# Editing a minibinder against a Rap1a immunity protein

A glycine in one of the target's helices, having no side chain in the way, forms a hydrogen bond directly with the starting binder's backbone. The target is a Rap1a immunity protein domain-containing protein from Alphaproteobacteria, and the binder has 77 residues in three helices.

Target sequence: MVLAVALALAAALPARAQGPGDPFQAETVAAMQALCTADQGTADGKYAVGFCYGWIEGLGQFYQELLTDKRFDFPRVICAGRELSREEVRSQFVDWARRHPADAGRPALAGIVDAMKEEYPCR

Starting binder: DEKKKKMLELIELGANILKRAIKEGKKKIKDDKTKKELESESLGEAKGILQMLSSLSSDGFTREEIEEALRKAVFNN

Co-folded model of the target and the binder:
Amino acid sequence: MVLAVALALAAALPARAQGPGDPFQAETVAAMQALCTADQGTADGKYAVGFCYGWIEGLGQFYQELLTDKRFDFPRVICAGRELSREEVRSQFVDWARRHPADAGRPALAGIVDAMKEEYPCR
Amino acid sequence: DEKKKKMLELIELGANILKRAIKEGKKKIKDDKTKKELESESLGEAKGILQMLSSLSSDGFTREEIEEALRKAVFNN
Repeated sequence: MVLAVALALAAALPARAQGPGDPFQAETVAAMQALCTADQGTADGKYAVGFCYGWIEGLGQFYQELLTDKRFDFPRVICAGRELSREEVRSQFVDWARRHPADAGRPALAGIVDAMKEEYPCR
Repeated sequence: DEKKKKMLELIELGANILKRAIKEGKKKIKDDKTKKELESESLGEAKGILQMLSSLSSDGFTREEIEEALRKAVFNN
């Protein structure tokens, strides 16, 4: 596990040009949508969906840390009222992306934030 | 200055999340079917944290500077 995380961090850092369309870099809504919808009946699809789950969990944990750390006074912008599973978030992001093809080229982070704000508006 | 201090605090937050993921991964090994699936999840988690750090870095820091600082905070403590 320690070696796997070290390799994951090394691979996440851009050491050499991989080209703008590398799906594992997940720079756009379309790229992440493709990873989140990959066919889990294949090994490559399981790896792609696994990446999608990790992405969701990393974002969610960072957001929760920001909300609870008084140093940042970070605003709550997604109001679910309960803890969401990674599968619920994956499904909701994928559904949002399918309904918003004009957003395909936007940064993936901006897209998933918009998807969650639409699904769980505050007030 | 205040912007540099705030960025360092954000990097600390991200690094702590990743360090916890390393420790938790040691507990999941017994029933895991493929090491590669766990690697993919770890890569995704690191990617999400980097995207958050880049988005919250309003100015003064390149993406490469943020990535290197995060790597150092995870591995060089």

All structures and changes in binding here come from computation, not experiment.

## Design 1

What happens when binder Lys47 goes to Arg, Leu50 to Asn and Leu56 to Tyr?

Prediction: Binding is predicted to weaken greatly, and no reliable pose emerges. These second-helix residues originally meet the target at Gln25 and Phe51 (Lys47), Leu13 (Leu50, faintly) and Phe74 (Leu56). No single edit can be blamed.

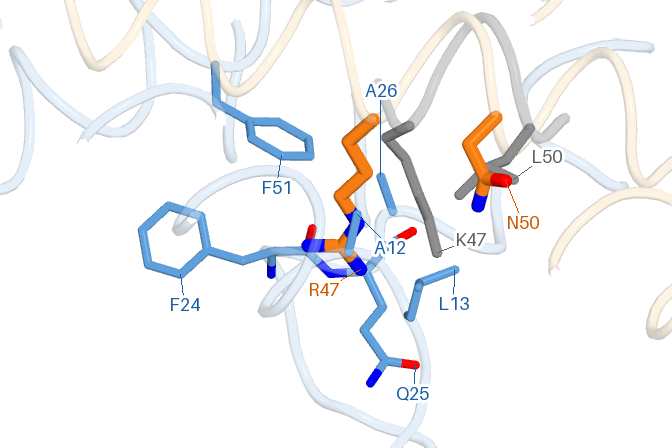
Lys47 to Arg and Leu50 to Asn, overlaid on the earlier pose near target Leu13, Gln25 and Phe51, with old side chains gray, new ones orange and target residues blue. Throughout, dashed lines are the polar contacts of just the one model drawn; the text goes by what most predictions agree on, which may be fewer bonds.

## Design 2

What does binder Leu43 to Ala do?

Prediction: Predicted affinity decreases sharply, leaving the binder's placement uncertain. Leu43, in the second helix, rests against target Ala8 and Phe51. The starting design may depend on that nonpolar bulk.

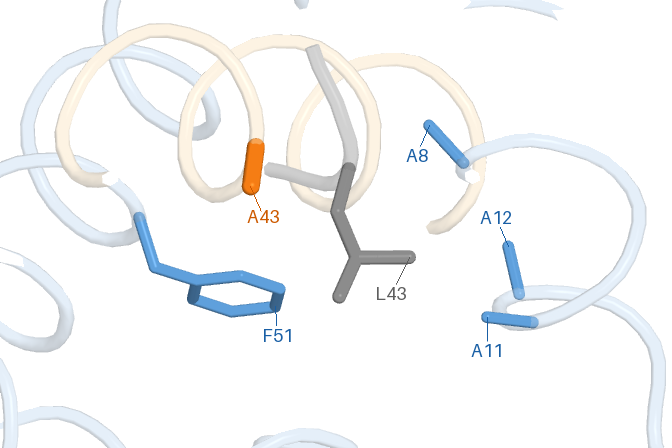
Leu43 to Ala, overlaid on the earlier pose near target Ala8 and Phe51.

## Design 3

How does the binder fare with Glu9 to Pro, Leu13 to Gly and Glu67 to His?

Prediction: It is predicted to bind far more weakly, with no dependable pose. Originally, first-helix Glu9 pairs with target Arg71, binder Leu13 covers target Phe62, Glu65, Leu66 and Phe72, and third-helix Glu67 meets target Leu13 and Pro14. Proline and glycine may also destabilize the first helix.

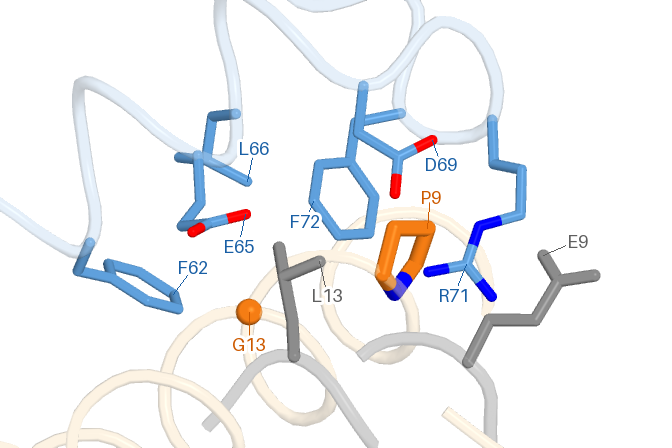
Leu13 to Gly and Glu9 to Pro near target Phe62, Arg71 and Phe72.

## Design 4

What about binder Leu13 to Gln alone?

Prediction: This is expected to reduce affinity greatly, and again no pose is trustworthy. Glutamine's polar amide probably suits the oily patch of target Phe62, Leu66 and Phe72 poorly.

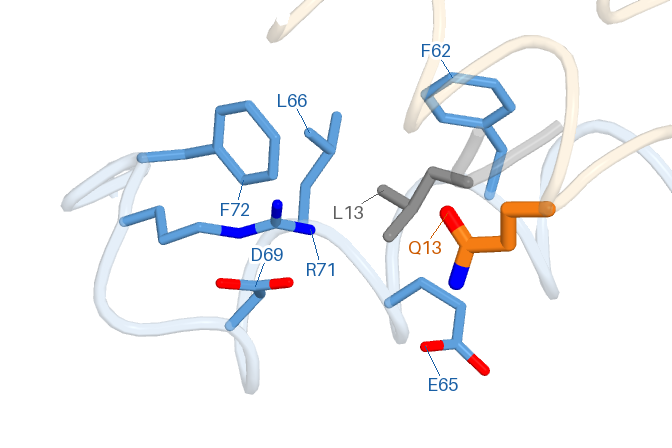
Leu13 to Gln, overlaid on the earlier pose near target Phe62, Leu66 and Phe72.

## Design 5

What follows from binder Ser40 to Thr?

Prediction: The edit is predicted to strengthen binding and is carried forward in the best design so far. This second-helix serine touches target Tyr47, while threonine reaches target Phe24 as well. Its extra methyl group plausibly fills space between the two rings.

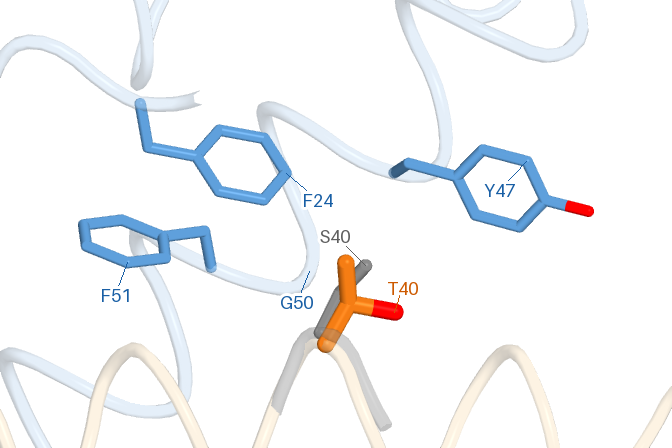
Ser40 to Thr near target Phe24 and Tyr47.

## Design 6

What if binder Lys26 goes to Arg, Gly48 to Val and Glu64 to Asp?

Prediction: Predicted affinity decreases steeply from the best design so far. Arg26 loses target Met1, and neither residue at binder position 64 makes a lasting contact. Second-helix Gly48 only grazes target Trp55 and Leu59, whereas valine presses on both and on Gly58. Binder Gln51 also loses its hydrogen bond to target Ala26, so valine may be wedging the surfaces apart, though its effect is not isolated.

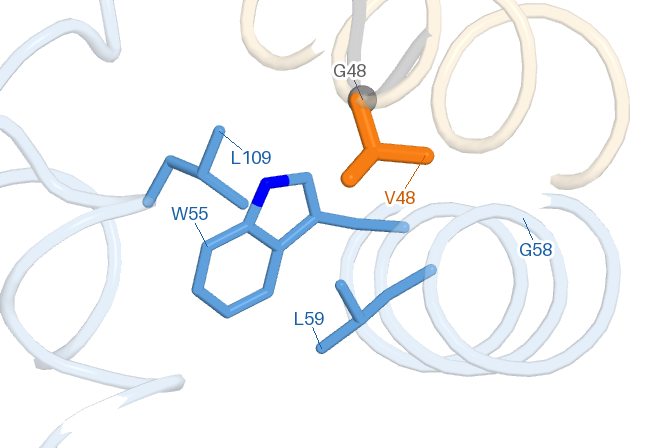
Gly48 to Val near target Trp55, Gly58 and Leu59.

## Design 7

How does binder Leu10 to Met affect binding?

Prediction: Predicted affinity stays about level, and the edit is not kept. This first-helix position retains target Phe72 and adds Leu66, while binder Met52 gains target Tyr63. Either nonpolar side chain seems adequate.

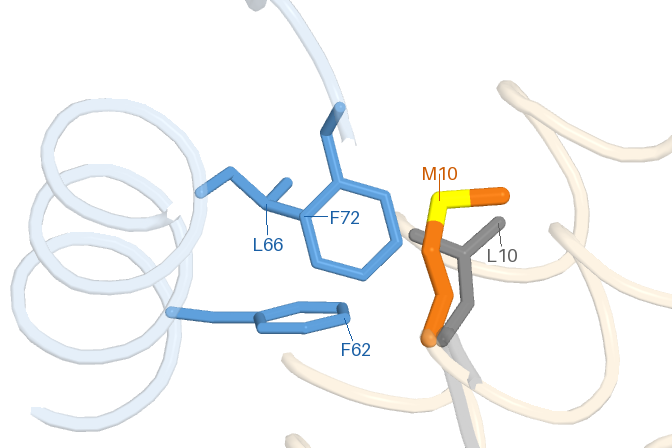
Leu10 to Met near target Leu66 and Phe72.

## Design 8

What comes of combining binder Leu10 to Met, Leu13 to Val and Glu45 to Gln?

Prediction: The design is predicted to bind more tightly, and all three edits join Thr40 in the best design so far. Val13 keeps target Phe62, Glu65 and Phe72 but gives up Leu66, which Met10 now touches. Second-helix Gln45 retains the backbone hydrogen bond with target Gly54 and loses a hydrogen bond to target Gln61. Removing a negative charge near target Glu57 might help, but no edit can be credited separately.

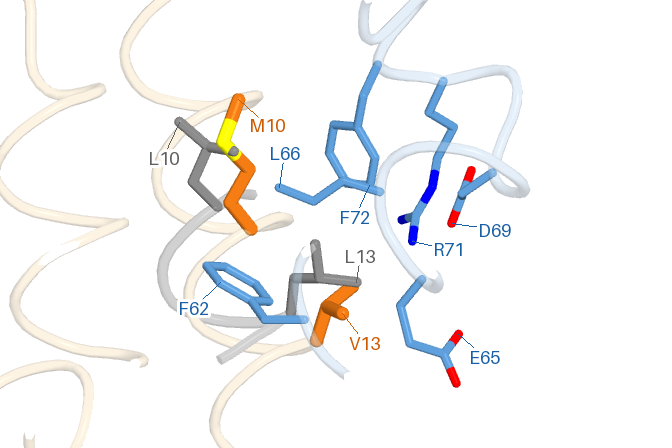
Leu13 to Val and Leu10 to Met near target Phe62, Leu66 and Phe72.

## Design 9

What happens with binder Glu41 to Pro, Leu43 to Ala and Arg71 to Ala?

Prediction: Together they are expected to reduce affinity greatly. The binder moves, and second-helix position 41 loses its salt bridge to target Arg86. Ala43 keeps target Phe51 but not Ala8 or Phe24, and third-helix Ala71 lets go of target Leu13. Any of these losses could contribute.

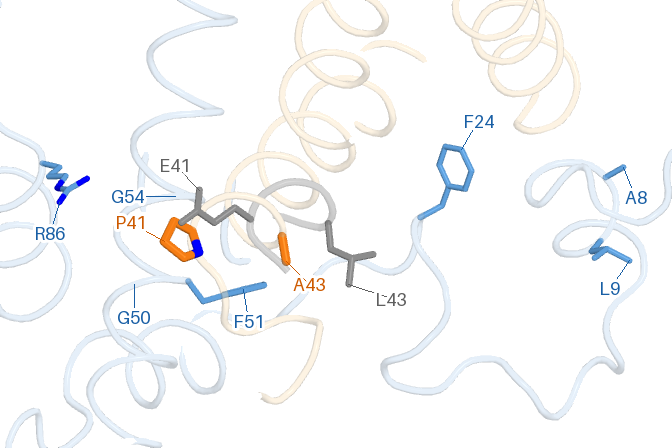
Leu43 to Ala and Glu41 to Pro near target Phe24, Phe51 and Arg86.

## Design 10

What does binder Glu41 to Pro do by itself?

Prediction: It is predicted to weaken binding severely, so it could account for the previous result. The pose again changes, the bridge to target Arg86 disappears, and proline only skims target Gly50 and Gly54. Both lost charge and a distorted helix are plausible causes.

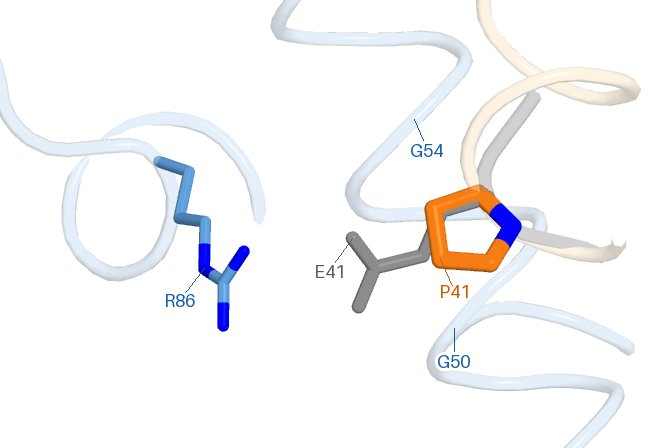
Glu41 to Pro near target Gly50, Gly54 and Arg86.

## Design 11

How do binder Lys47 to Ile, Gly48 to Ala and Glu67 to Ala fare?

Prediction: Little change in affinity is expected, and none is kept. Ile47 retains target Phe51 but forfeits salt bridges to target Asp22 and Glu27, while Ala67 loses target Leu13. Ala48 settles against target Trp55, Gly58 and Leu59. Gains and losses may cancel, or each may be small.

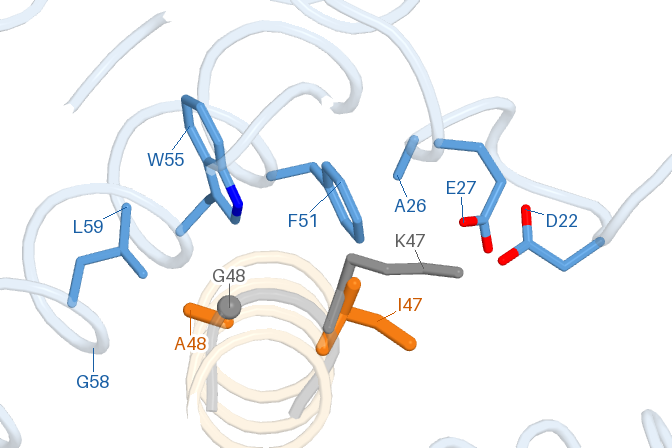
Lys47 to Ile and Gly48 to Ala near target Asp22, Glu27, Phe51 and Trp55.

## Design 12

What is the effect of binder Met52 to Phe?

Prediction: Predicted binding is about the same, so methionine stays. At this second-helix position, the ring keeps target Leu59, Phe62 and Tyr63 and trades Leu109 for Leu66 and Phe74. This hydrophobic pocket appears to accept either shape.

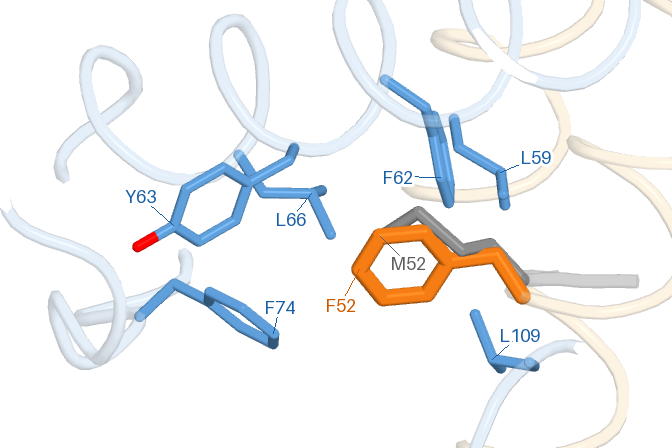
Met52 to Phe near target Leu59, Phe62, Tyr63 and Phe74.

## Design 13

What if binder Leu43 goes to Ala, Gly48 to Ala and Thr62 to Ser?

Prediction: Predicted affinity holds roughly steady, and the edits are set aside. Ala43 loses target Ala8 and Phe24, Ala48 meets target Trp55, Gly58 and Leu59, and binder loop position 62 remains without stable contact. Leu43 to Ala was very costly in Design 2. Ala48 or the earlier edits may compensate here, with binder Thr40 now touching target Phe51.

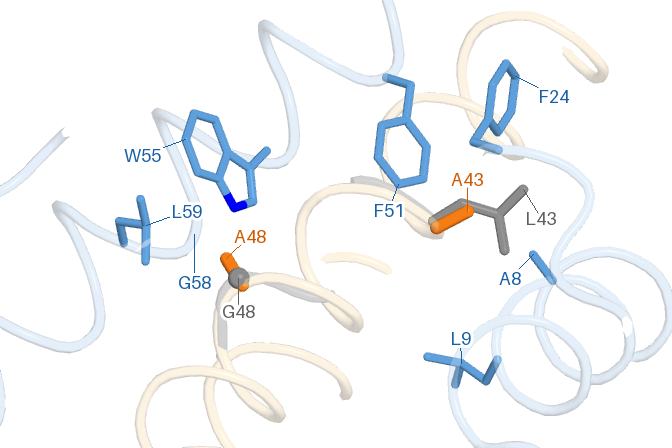
Leu43 to Ala and Gly48 to Ala near target Ala8, Phe51 and Trp55.

## Design 14

What does binder Lys47 to Ile do alone?

Prediction: Binding is predicted to be essentially unchanged, and lysine stays. The bridges to target Asp22 and Glu27 vanish, while binder Thr40 gains target Phe51 and binder Gln45 hydrogen-bonds to target Gln61. Those bridges appear replaceable, perhaps because water competes for the charges.

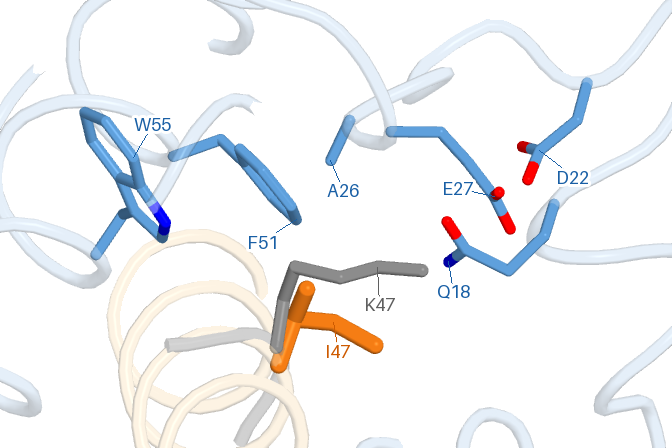
Lys47 to Ile near target Asp22, Glu27 and Phe51.

## Design 15

What about binder Lys47 to Ile with Arg63 to Glu and Glu67 to Ala?

Prediction: Expected affinity is similar, and nothing is carried forward. Ile47 lies against target Ala12 and Phe51. In the third helix, position 63 loses a glancing contact with target Glu27, while Ala67 still reaches target Leu13. The three original charges seem to matter little overall.

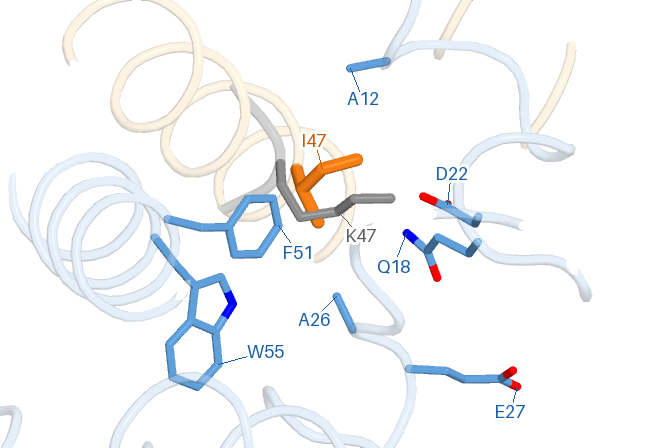
Lys47 to Ile near target Ala12, Glu27 and Phe51.

## Design 16

How does binder Gly48 to Ala fare on its own?

Prediction: Predicted affinity hardly moves, so glycine remains. The new methyl group contacts target Trp55, Gly58 and Leu59, while binder Ile49 loses target Gly58. There seems to be room for alanine, though perhaps not for the valine of Design 6.

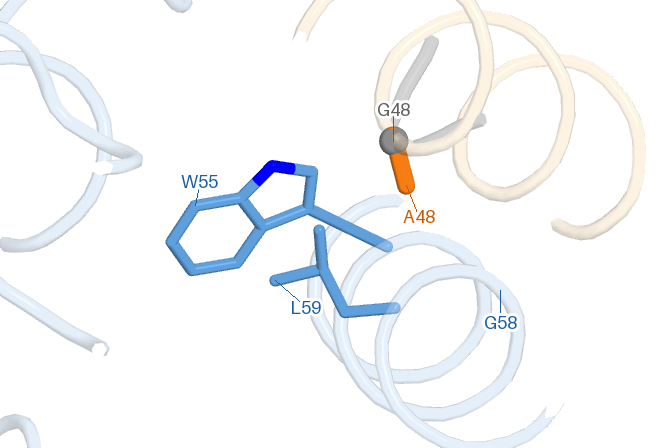
Gly48 to Ala near target Trp55, Gly58 and Leu59.

## Design 17

What follows from binder Lys26 to Val?

Prediction: The design is predicted to bind about as tightly and is not adopted. Both side chains touch target Met1 from the first helix, suggesting that this contact needs no charge.

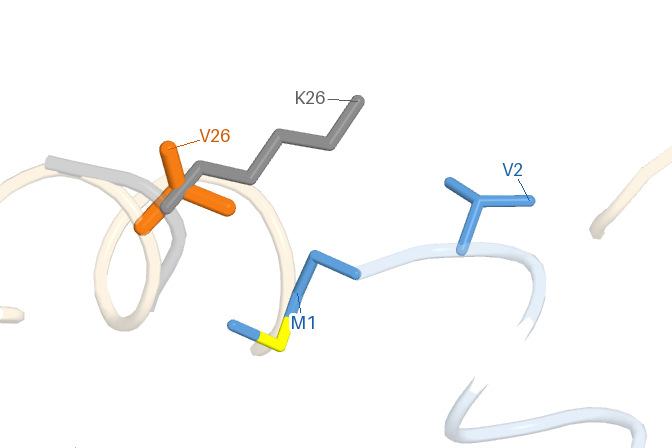
Lys26 to Val near target Met1 and Val2.

## Design 18

What happens with binder Gly14 to Tyr, Lys35 to Met and Ala46 to Tyr?

Prediction: These edits are predicted to weaken binding greatly. First-helix Tyr14 only brushes target Leu9 and Phe62, and second-helix Met35, like lysine, hardly reaches target Ala4. Tyr46 leans on target Leu9, which alanine only grazed, while binder Gln45 loses packing against target Gly54. The contacts do not clearly explain the loss, though two bulky rings may crowd the binder's helices.

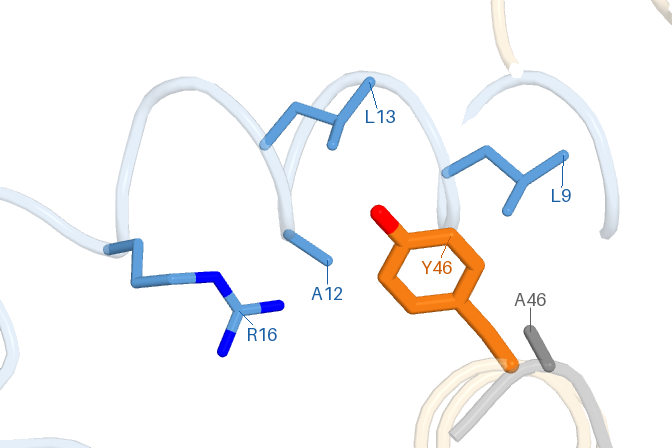
Ala46 to Tyr near target Leu9, Ala12 and Leu13.

## What does this target want from a binder?

The best design overall is Design 8, predicted to bind more tightly than the start. It carries Leu10 to Met, Leu13 to Val, Ser40 to Thr and Glu45 to Gln.

Final binder: DEKKKKMLEMIEVGANILKRAIKEGKKKIKDDKTKKELETESLGQAKGILQMLSSLSSDGFTREEIEEALRKAVFNN

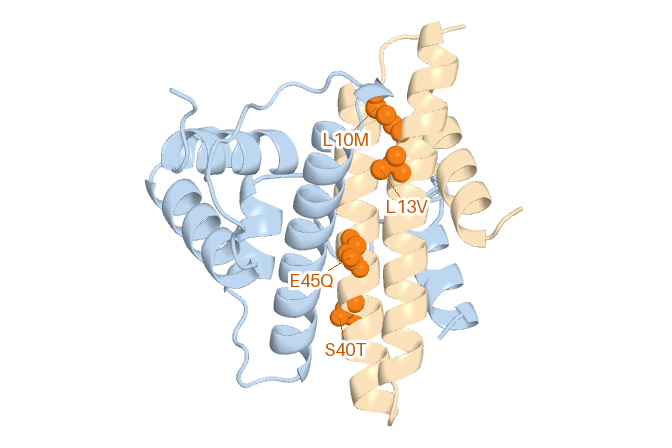
The final complex, with the target pale blue, the binder pale orange and the side chains that differ from the start as orange spheres.

The predictions favor nonpolar side chains at binder positions 10, 13 and 52, covering the patch around target Phe62, Leu66 and Phe72. They favor threonine at position 40, against target Phe24 and Tyr47, the only edit to help on its own. They also favor keeping binder Glu41 opposite target Arg86, with Gln45 lying against target Gly54. Leucine is the safer choice at binder position 43, and glycine or alanine at 48, while 26 and 47 can do without their charges.

The predictions argue against proline in the contacting helices and a polar residue at binder position 13. Less certainly, since those edits came in groups, they also argue against bulky side chains at binder positions 14, 46 and 48.